A binder for this YfiR family protein from Rhizobacter sp. faced a surface of mixed chemistry. Leucine, isoleucine and phenylalanine side chains lay among an asparagine, a lysine and several arginines, with a strand exposing its backbone alongside. The problem was to cover the greasy parts without stranding the polar groups. All structures and binding effects described here were computed, not measured, and may be mistaken.

Target sequence: MSVIARRWTRLLALLAALGAAPAWAVDPQELKAAIVFNLLLFVEWPADAVAGSTVSLVLCVSPSNALNAPLKALQGRPVRSQLLDVRELPAGASRAVCHAVYLDAADTARQAGAKLELAAMALVISDDVESPSPQSAIVLRHVGGRMGFDVNLEAARQARLQFSSKLLRLARRVNDR

Starting binder, a 71-residue minibinder: MSEDFDLDDMTREEKKQILRDFLINFMGIEEDGDLPDDDIDAPLELQEQSSPEALRIFYKAGEEAKRKRNQ

This is the structural model for those sequences.
Amino acid sequence: MSVIARRWTRLLALLAALGAAPAWAVDPQELKAAIVFNLLLFVEWPADAVAGSTVSLVLCVSPSNALNAPLKALQGRPVRSQLLDVRELPAGASRAVCHAVYLDAADTARQAGAKLELAAMALVISDDVESPSPQSAIVLRHVGGRMGFDVNLEAARQARLQFSSKLLRLARRVNDR
Amino acid sequence: MSEDFDLDDMTREEKKQILRDFLINFMGIEEDGDLPDDDIDAPLELQEQSSPEALRIFYKAGEEAKRKRNQ
């Protein structure tokens, strides 16, 4: 048996190991979208914000945001007594009615540049960015291969949001001011 | 070596353990951080009513995190 034949056998095994992803391996964007959706279950909006839309809870996400597709796959799912309605956040300045907004880095930069305005009472959830919007009540964080979230209670108070104590116990950090 | 699983065949206690494992191993919640059954039961019930497939995603993420820690 030649040395060349044994090298090819080892190379084929290595290539197979490198090229095969598990058929049901977790899609990171799908996982993040599931986490974002589950966070909504622990937030209560003020009655006057919800009274204008008793059927739908509107979550806005930019068309270019990587979570756009996996969040839209959750369209129509129940969130307490309402149904999730995933809408596109316009690229420019907008006064669109959103109960919740998910911001990536590009959205955050547009808001900082005054090219995106959000309703004062929206739940703002930010992706893991270094300088999140001051309106961001929840900021996702990747640390050490794990994902958690930080809570900004001042932003939540400004939006008149109530967070479940169960949500707060799951937060990595809870900032008050 | 991941196993296929069917949520319809699982007991509620097994589903609670999946969610607990995800919170501990992927989200980094310490086990001593006090996850009493009431803190797991309510989220699990809401999740099952809203998005039952989320538990599969959480199971896969929790198992992957456990494998990485054990290597």
């Amino acid at each position: 048996m030649s040395v060349i034949a044994r090298r090819w056998t080892r190379l084929l095994a290595l290539l197979a190991a490198l090229g095969a992803a598990p058929a049901w391996a977790v899609d990171p964007q799908e996982l993040k979208a599931a986490i974002v959706f589950n966070l909504l279950l622990f937030v209560e909006w003020p009655a006057d914000a919800v009274a204008g839309s008793t059927v739908s809870l509107v979550l806005c996400v930019s068309p270019s945001n990587a979570l756009n597709a996996p969040l839209k796959a959750l369209q129509g799912r129940p969130v307490r007594s309402q149904l999730l309605d995933v809408r596109e956040l316009p690229a420019g300045a907008s006064r669109a009615v959103c109960h919740a907004v998910y911001l990536d880095a590009a959205d955050t930069a547009r808001q900082a540049g005054a090219k995106l305005e959000l309703a004062a009472m929206a739940l703002v959830i930010s992706d893991d960015v270094e300088s999140p919007s001051p309106q961001s009540a929840i900021v996702l964080r990747h640390v050490g291969g794990r994902m958690g979230f930080d809570v900004n209670l001042e932003a939540a108070r400004q939006a008149r949001l109530q967070f479940s104590s169960k949500l707060l116990r799951l937060a990595r950090r809870v900032n008050d001011r | 070596m991941s196993e296929d699983f069917d949520l319809d065949d699982m007991t509620r206690e097994e589903k609670k353990q999946i969610l607990r494992d995800f919170l501990i191993n992927f989200m980094g919640i310490e086990e001593d951080g006090d996850l009493p059954d009431d803190d797991i039961d309510a989220p699990l019930e809401l999740q099952e009513q809203s998005s039952p497939e989320a538990l599969r995603i959480f199971y896969k993420a929790g198992e992957e995190a456990k494998r990485k820690r054990n290597q």

Round 1 introduced Leu46Tyr and Gln47Arg in the binder's second helix, and predicted affinity fell steeply. Leu46 had rested against the target's Leu41, while Gln47 had grazed that leucine and Asn38. The variant could not be placed reliably, so its contacts were unknown. A bulky phenol and a positive charge may have fitted poorly beside the leucine, but their effects could not be separated. The starting design remained the incumbent, the best so far and the parent of the next variant.

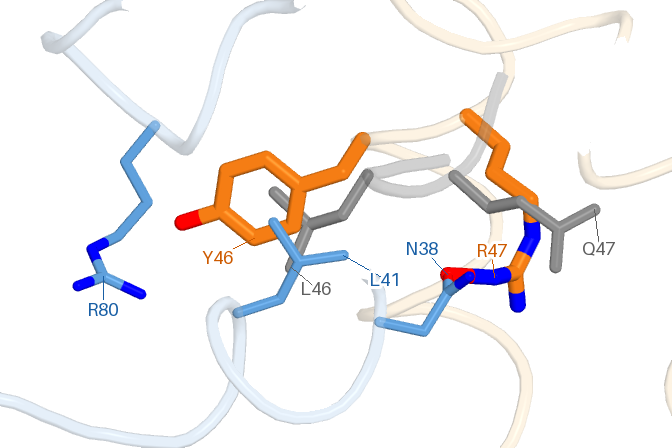
Leu46Tyr and Gln47Arg near target Asn38, Leu41 and Arg80, with old side chains gray, new ones orange and target residues blue. Throughout, dashed lines are the polar contacts of just the one model drawn; only those that persist from model to model count as bonds in the text.

Round 2 paired Gln49Lys with Ser51Phe and gave a large predicted gain. Position 49, in the second helix, only brushed target Pro78 before and after. In the following loop, Ser51 had met just Phe37 of the target, whereas Phe51 lay against Ala34, Phe37, Leu74 and Arg77. The ring probably filled a largely nonpolar patch that serine was too small to cover, although it was not tested alone. Both substitutions entered the incumbent.

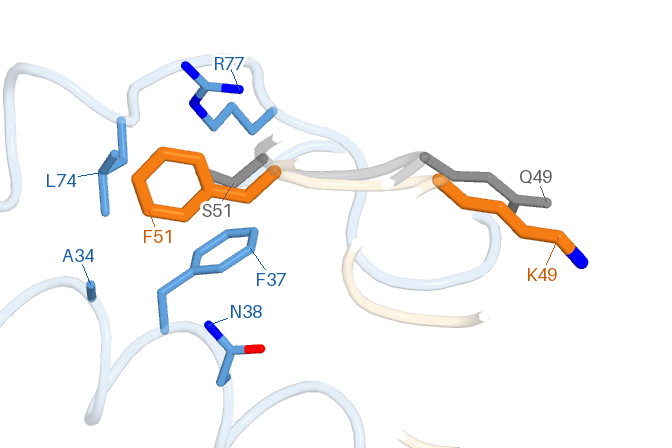
Ser51Phe and Gln49Lys, with target Ala34, Phe37, Asn38, Leu74 and Arg77.

With Leu35Ile and Pro43Trp in round 3, predicted affinity rose sharply. The binder's loop residue 35 lost its faint contact with target Leu170. In the second helix, Trp43 kept the proline's contact with target Phe42 and added a hydrogen bond to Asn38. An indole offers both a broad nonpolar face and an NH donor, which plausibly suited these neighbors, though the gain belonged to the pair. Nearby, binder Asp38 lost its salt bridge to target Lys166, and binder Asp39 shifted its packing from Arg169 to Lys166. Both substitutions were carried forward.

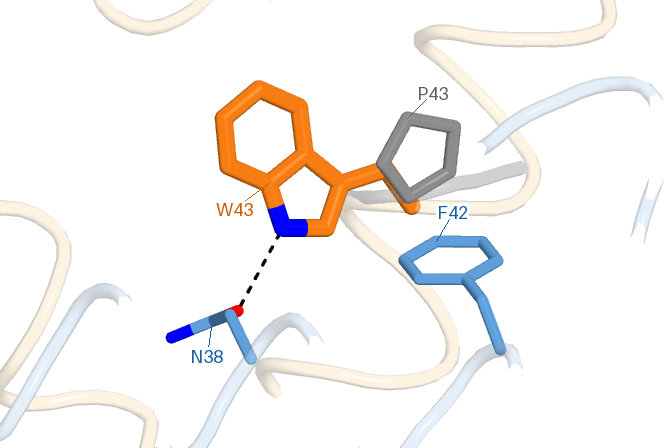
Pro43Trp beside target Asn38 and Phe42.

Round 4 tried Phe22Trp and Glu64Val, at a heavy predicted loss. Phe22, in the first helix, had covered target Leu31 and Ile35, but tryptophan kept only Ile35, perhaps because the larger ring could not sit in the same place. In the third helix, Val64 scarcely reached target Trp24, against which the glutamate had lain. Binder Glu3 and Arg67 also left Trp24. A new salt bridge from binder Asp39 to Lys166 evidently did not compensate, and the incumbent stood.

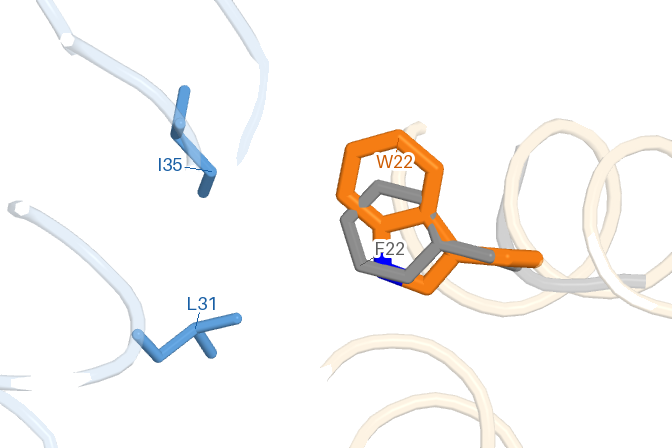
Phe22Trp with target Leu31 and Ile35.

Ile57Lys and Arg69Ala, both in the third helix, sent predicted affinity far down in round 5. Ile57 had nestled against target Glu30, Leu31 and Ala34, and Arg69 had lain against target Arg146 despite their like charges. No dependable binding geometry emerged for the variant. Putting a charge onto the mostly nonpolar contact at 57 seemed the likelier cause, but neither substitution was isolated, and neither was kept.

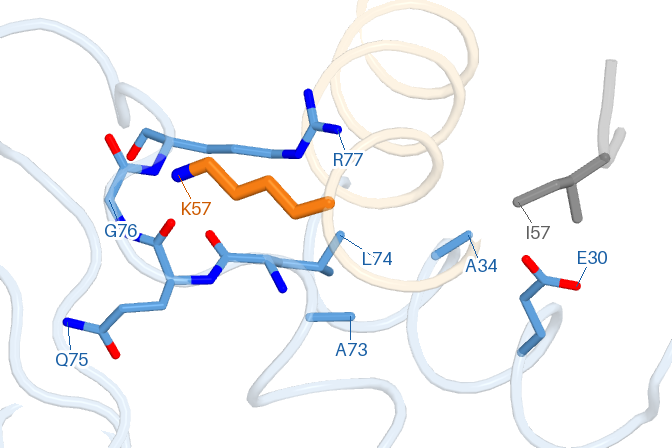
Ile57Lys, with the variant laid onto the earlier design's pose, near target Glu30, Ala34, Leu74 and Arg77.

Round 6 combined Phe58Arg with Glu64His, and the predicted loss was large. Phe58, in the third helix, had spanned target Leu31, Ala34 and Asn38, while Glu64 had leaned on Trp24. The modelled complex was too uncertain to show new contacts. Arginine at 58 would have traded a hydrophobic ring for a group that is costly to bury, a reasonable but unproven explanation. The incumbent was unchanged.

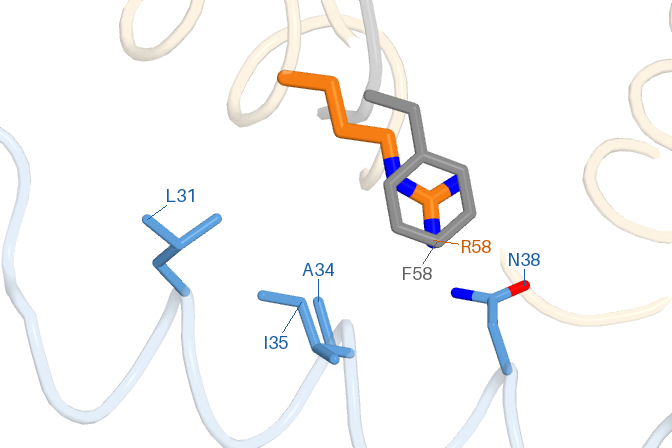
Phe58Arg with target Leu31, Ala34, Ile35 and Asn38.

In round 7, Lys49Pro and Phe58Leu lowered predicted affinity drastically. Again the variant had no trustworthy placement. Leucine preserved the hydrophobicity of Phe58 but may have been unable to cover the same stretch of the target's helix. Lys49 had hardly touched target Pro78, yet proline lacks a backbone NH and could have distorted the binder's second helix. Either might have been responsible, and both were discarded.

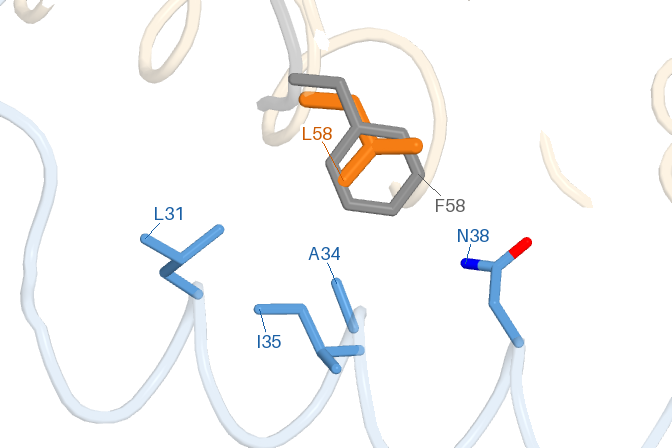
Phe58Leu with target Leu31, Ala34, Ile35 and Asn38.

Round 8 made Asn25Tyr and Phe26Val in the first helix, and predicted affinity held roughly level. Position 25 stayed at the fringe of target Arg146. Binder Val26 gave up the ring's packing against target Leu31 and Met147 but kept the backbone-to-backbone hydrogen bond with Met147, which needs no particular side chain. Elsewhere, binder Ile35 gained contact with Arg169, while binder Glu64 and Arg69 lost their packing against Trp24 and Arg146, respectively. The ring at 26 appeared dispensable, but the incumbent stayed.

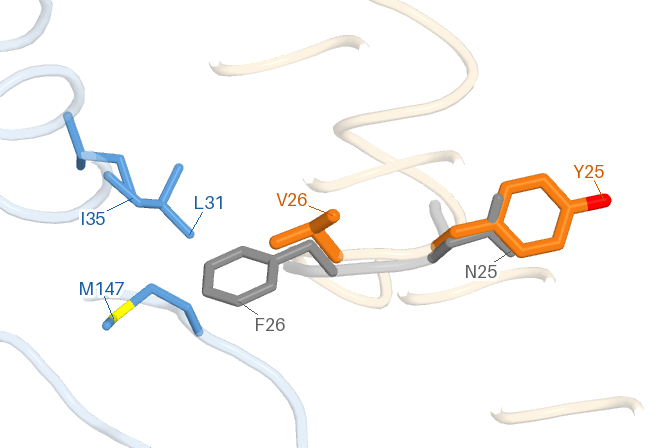
Phe26Val and Asn25Tyr, with target Leu31, Ile35 and Met147.

Glu3Tyr and Glu53Gln brought no clear predicted gain or loss in round 9. Near the binder's N-terminus, tyrosine lay against target Trp24 as glutamate had. In the third helix, Gln53 replaced a salt bridge to target Arg77 with a hydrogen bond, suggesting that a neutral polar partner could serve this arginine about as well. Neither substitution was retained.

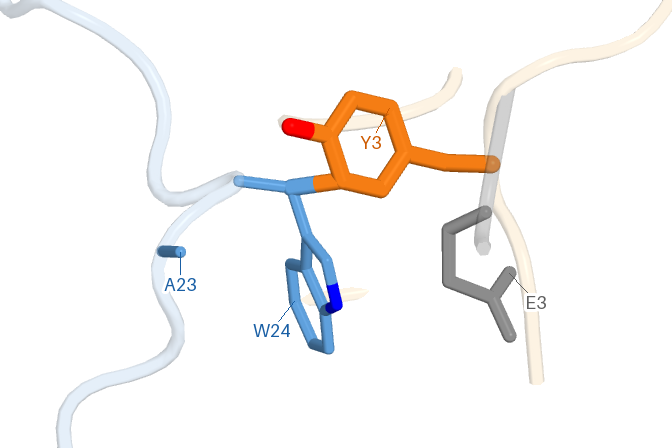
Glu3Tyr near target Ala23 and Trp24.

Round 10 brought together Phe26Val, Gln47Met and Ala54Ser, and predicted affinity rose. Binder Val26 again kept the backbone bond to Met147, and Met47 only skimmed target Asn38 and Leu41, as glutamine had. In the third helix, Ser54 turned alanine's marginal contact with Asn38 into a hydrogen bond. A small hydroxyl satisfying that amide was an attractive explanation, though no variant isolated it.

The surrounding contacts also shifted. Binder Ile24 gained a backbone hydrogen bond to Arg146, binder Ile35 reached Arg169, and binder Phe58 met the target's Ile35. Binder Ser50 lost its bond to the Pro78 backbone, and binder Glu3 and Glu64 no longer rested on Trp24. The triple variant became the incumbent.

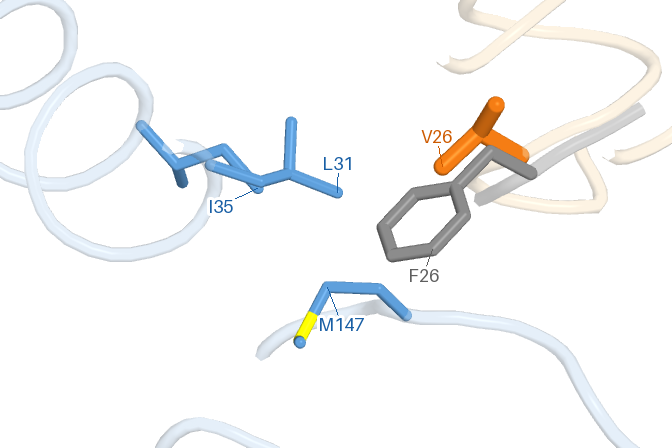
Phe26Val with target Leu31, Ile35 and Met147.

Round 11, Met47Thr with Arg69Asp, left predicted affinity about where it was. Thr47 formed a hydrogen bond to target Asn38, and Asp69 removed the like-charge pairing with target Arg146 without forming a lasting contact. Binder Ser50 regained its bond to Pro78, while Phe58 lost the target's Ile35. With binder Trp43 and Ser54 already bonded to Asn38 in the incumbent, another partner may have had little to add. The pair was set aside.

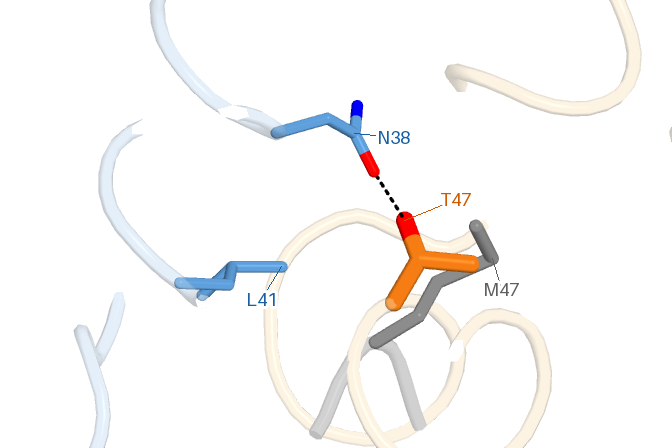
Met47Thr beside target Asn38 and Leu41.

For Glu64Asp and Arg67Met in round 12, predicted affinity was essentially unchanged. Glu64 had touched target Ala25 and hydrogen-bonded to the backbone of target Val26, and Arg67 had brushed Trp24. Neither replacement held a persistent contact, so this end of the third helix seemed to contribute little. The incumbent remained.

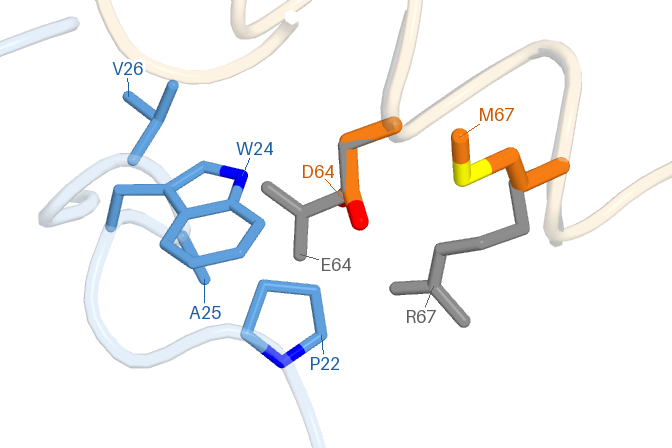
Glu64Asp and Arg67Met near target Pro22, Trp24, Ala25 and Val26.

Round 13 tested Asp4Asn and Gly33Met, with no appreciable predicted change. Both positions lay in binder loops and made no sustained contact with the target before or after, which probably explained the indifference. Binder Ile35 lost its contact with Arg169. Neither substitution was adopted.

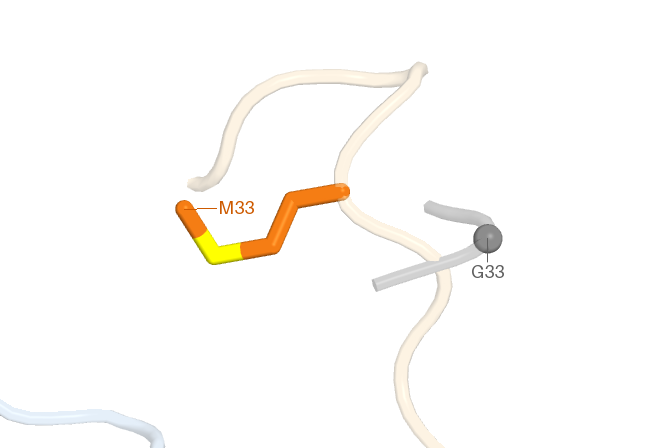
Gly33Met, with the old binder laid onto the new pose and no target residue close enough to be drawn.

Ile24Val, Gly33Met and Arg69Gln made little difference to predicted affinity in round 14. In the first helix, Val24 lost the backbone hydrogen bond to target Arg146. Met33 just reached Arg169, and Gln69 removed the positive charge near Arg146 without engaging the target. These changes were either minor or mutually offsetting, and the incumbent stood.

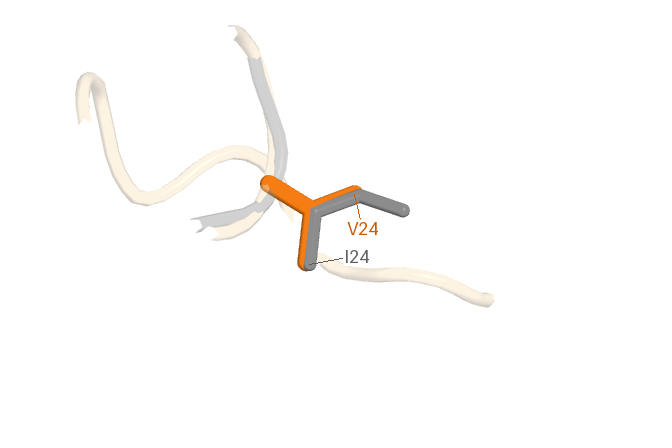
Ile24Val, with no target residue near enough to be drawn.

In round 15, Ile57Val and Arg69Val left predicted affinity steady. Val57 preserved the contacts with target Glu30, Leu31 and Ala34, while Val69 had no stable partner. Because several replacements at 69 had now been tolerated, the loss in round 5 pointed more firmly to Lys57. Position 57 apparently could spare a methyl group provided it stayed nonpolar. The variant was not carried forward.

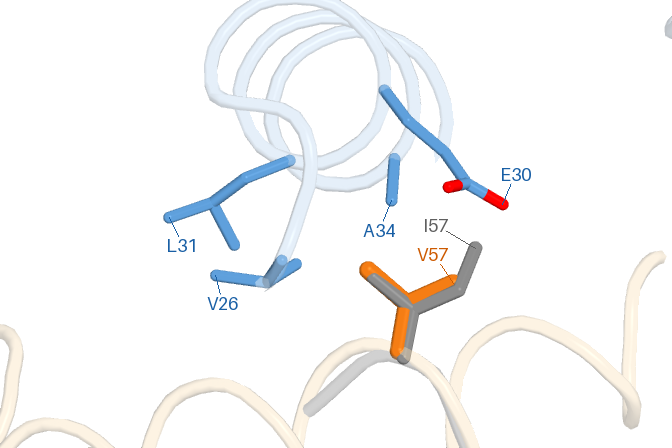
Ile57Val with target Val26, Glu30, Leu31 and Ala34.

Round 16 introduced Ser2Gly and Leu46Ile, and predicted affinity hardly moved. The binder's N-terminal loop lost a glancing contact with target Trp24. Ile46 kept target Leu41 but let go of Phe42. Possibly in compensation, binder Trp43 settled against Asn38, and Ser50 met Leu41 and bonded to the Pro78 backbone. An aliphatic residue of leucine's size thus seemed acceptable at 46, though the incumbent was retained.

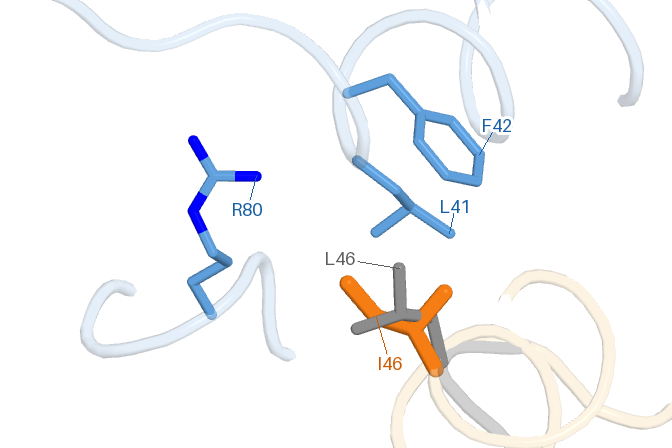
Leu46Ile with target Leu41, Phe42 and Arg80.

Leu23Asp, Phe58Asn and Arg69Ile produced a severe predicted loss in round 17. Asp23, in the first helix, still lay against target Leu170, but now presented a carboxylate to hydrocarbon. Asn58 lost the ring's hold on target Leu31, Ala34, Ile35 and Asn38, and Ile69 only grazed Arg146. Binder Ser54 lost its bond to Asn38 and binder Ile35 left Arg169, although Ser50 regained its bond to Pro78. Making two hydrophobic contacts polar probably did the damage, in unknown shares. The variant was dropped.

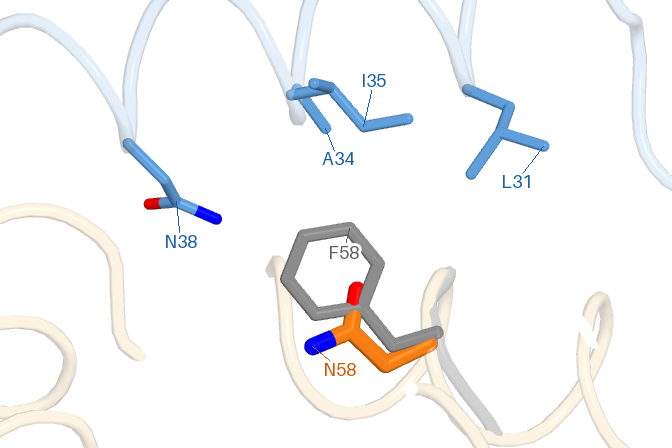
Phe58Asn with target Leu31, Ala34, Ile35 and Asn38.

The best design overall was the incumbent from round 10, carrying Phe26Val, Leu35Ile, Pro43Trp, Gln47Met, Gln49Lys, Ser51Phe and Ala54Ser. Its predicted affinity was far above that of the starting design, and its interface was modelled with confidence.

Final binder: MSEDFDLDDMTREEKKQILRDFLINVMGIEEDGDIPDDDIDAWLELMEKSFPESLRIFYKAGEEAKRKRNQ

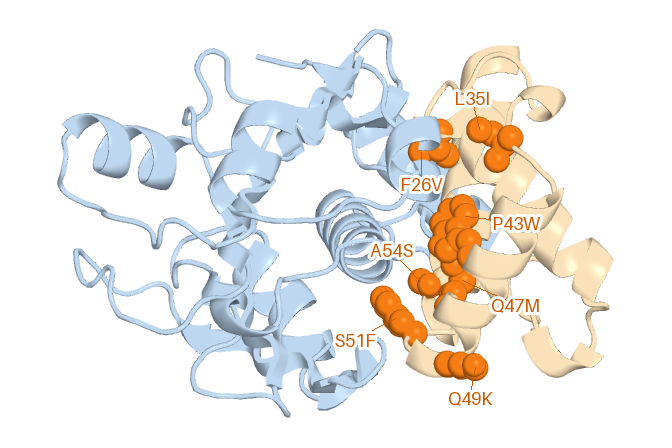
The whole final complex, with the target pale blue, the binder pale orange and side chains that differ from the start as orange spheres.

The predictions favored hydrophobic coverage of the target's helical face from Leu31 to Phe42. That meant phenylalanine at binder positions 22 and 58 over Leu31 and Ile35, another at 51 between Ala34, Phe37 and Leu74, tryptophan at 43 against Phe42, and aliphatic residues at 46 and 57. They also favored hydrogen bonds to target Asn38 from binder Trp43 and Ser54. The best design kept Leu23 against target Leu170, a polar partner at 53 for Arg77, and a backbone bond from position 26 to Met147. The binder's N-terminus and positions 33, 67 and 69 mattered little.

Since substitutions were always tested in groups, the warnings remained inferences. The predictions argued against replacing Phe58, as every variant that did so fared much worse. They also disfavored charge at 23 or 57, larger rings at 22 or 46, arginine at 47 and proline within the second helix at 49.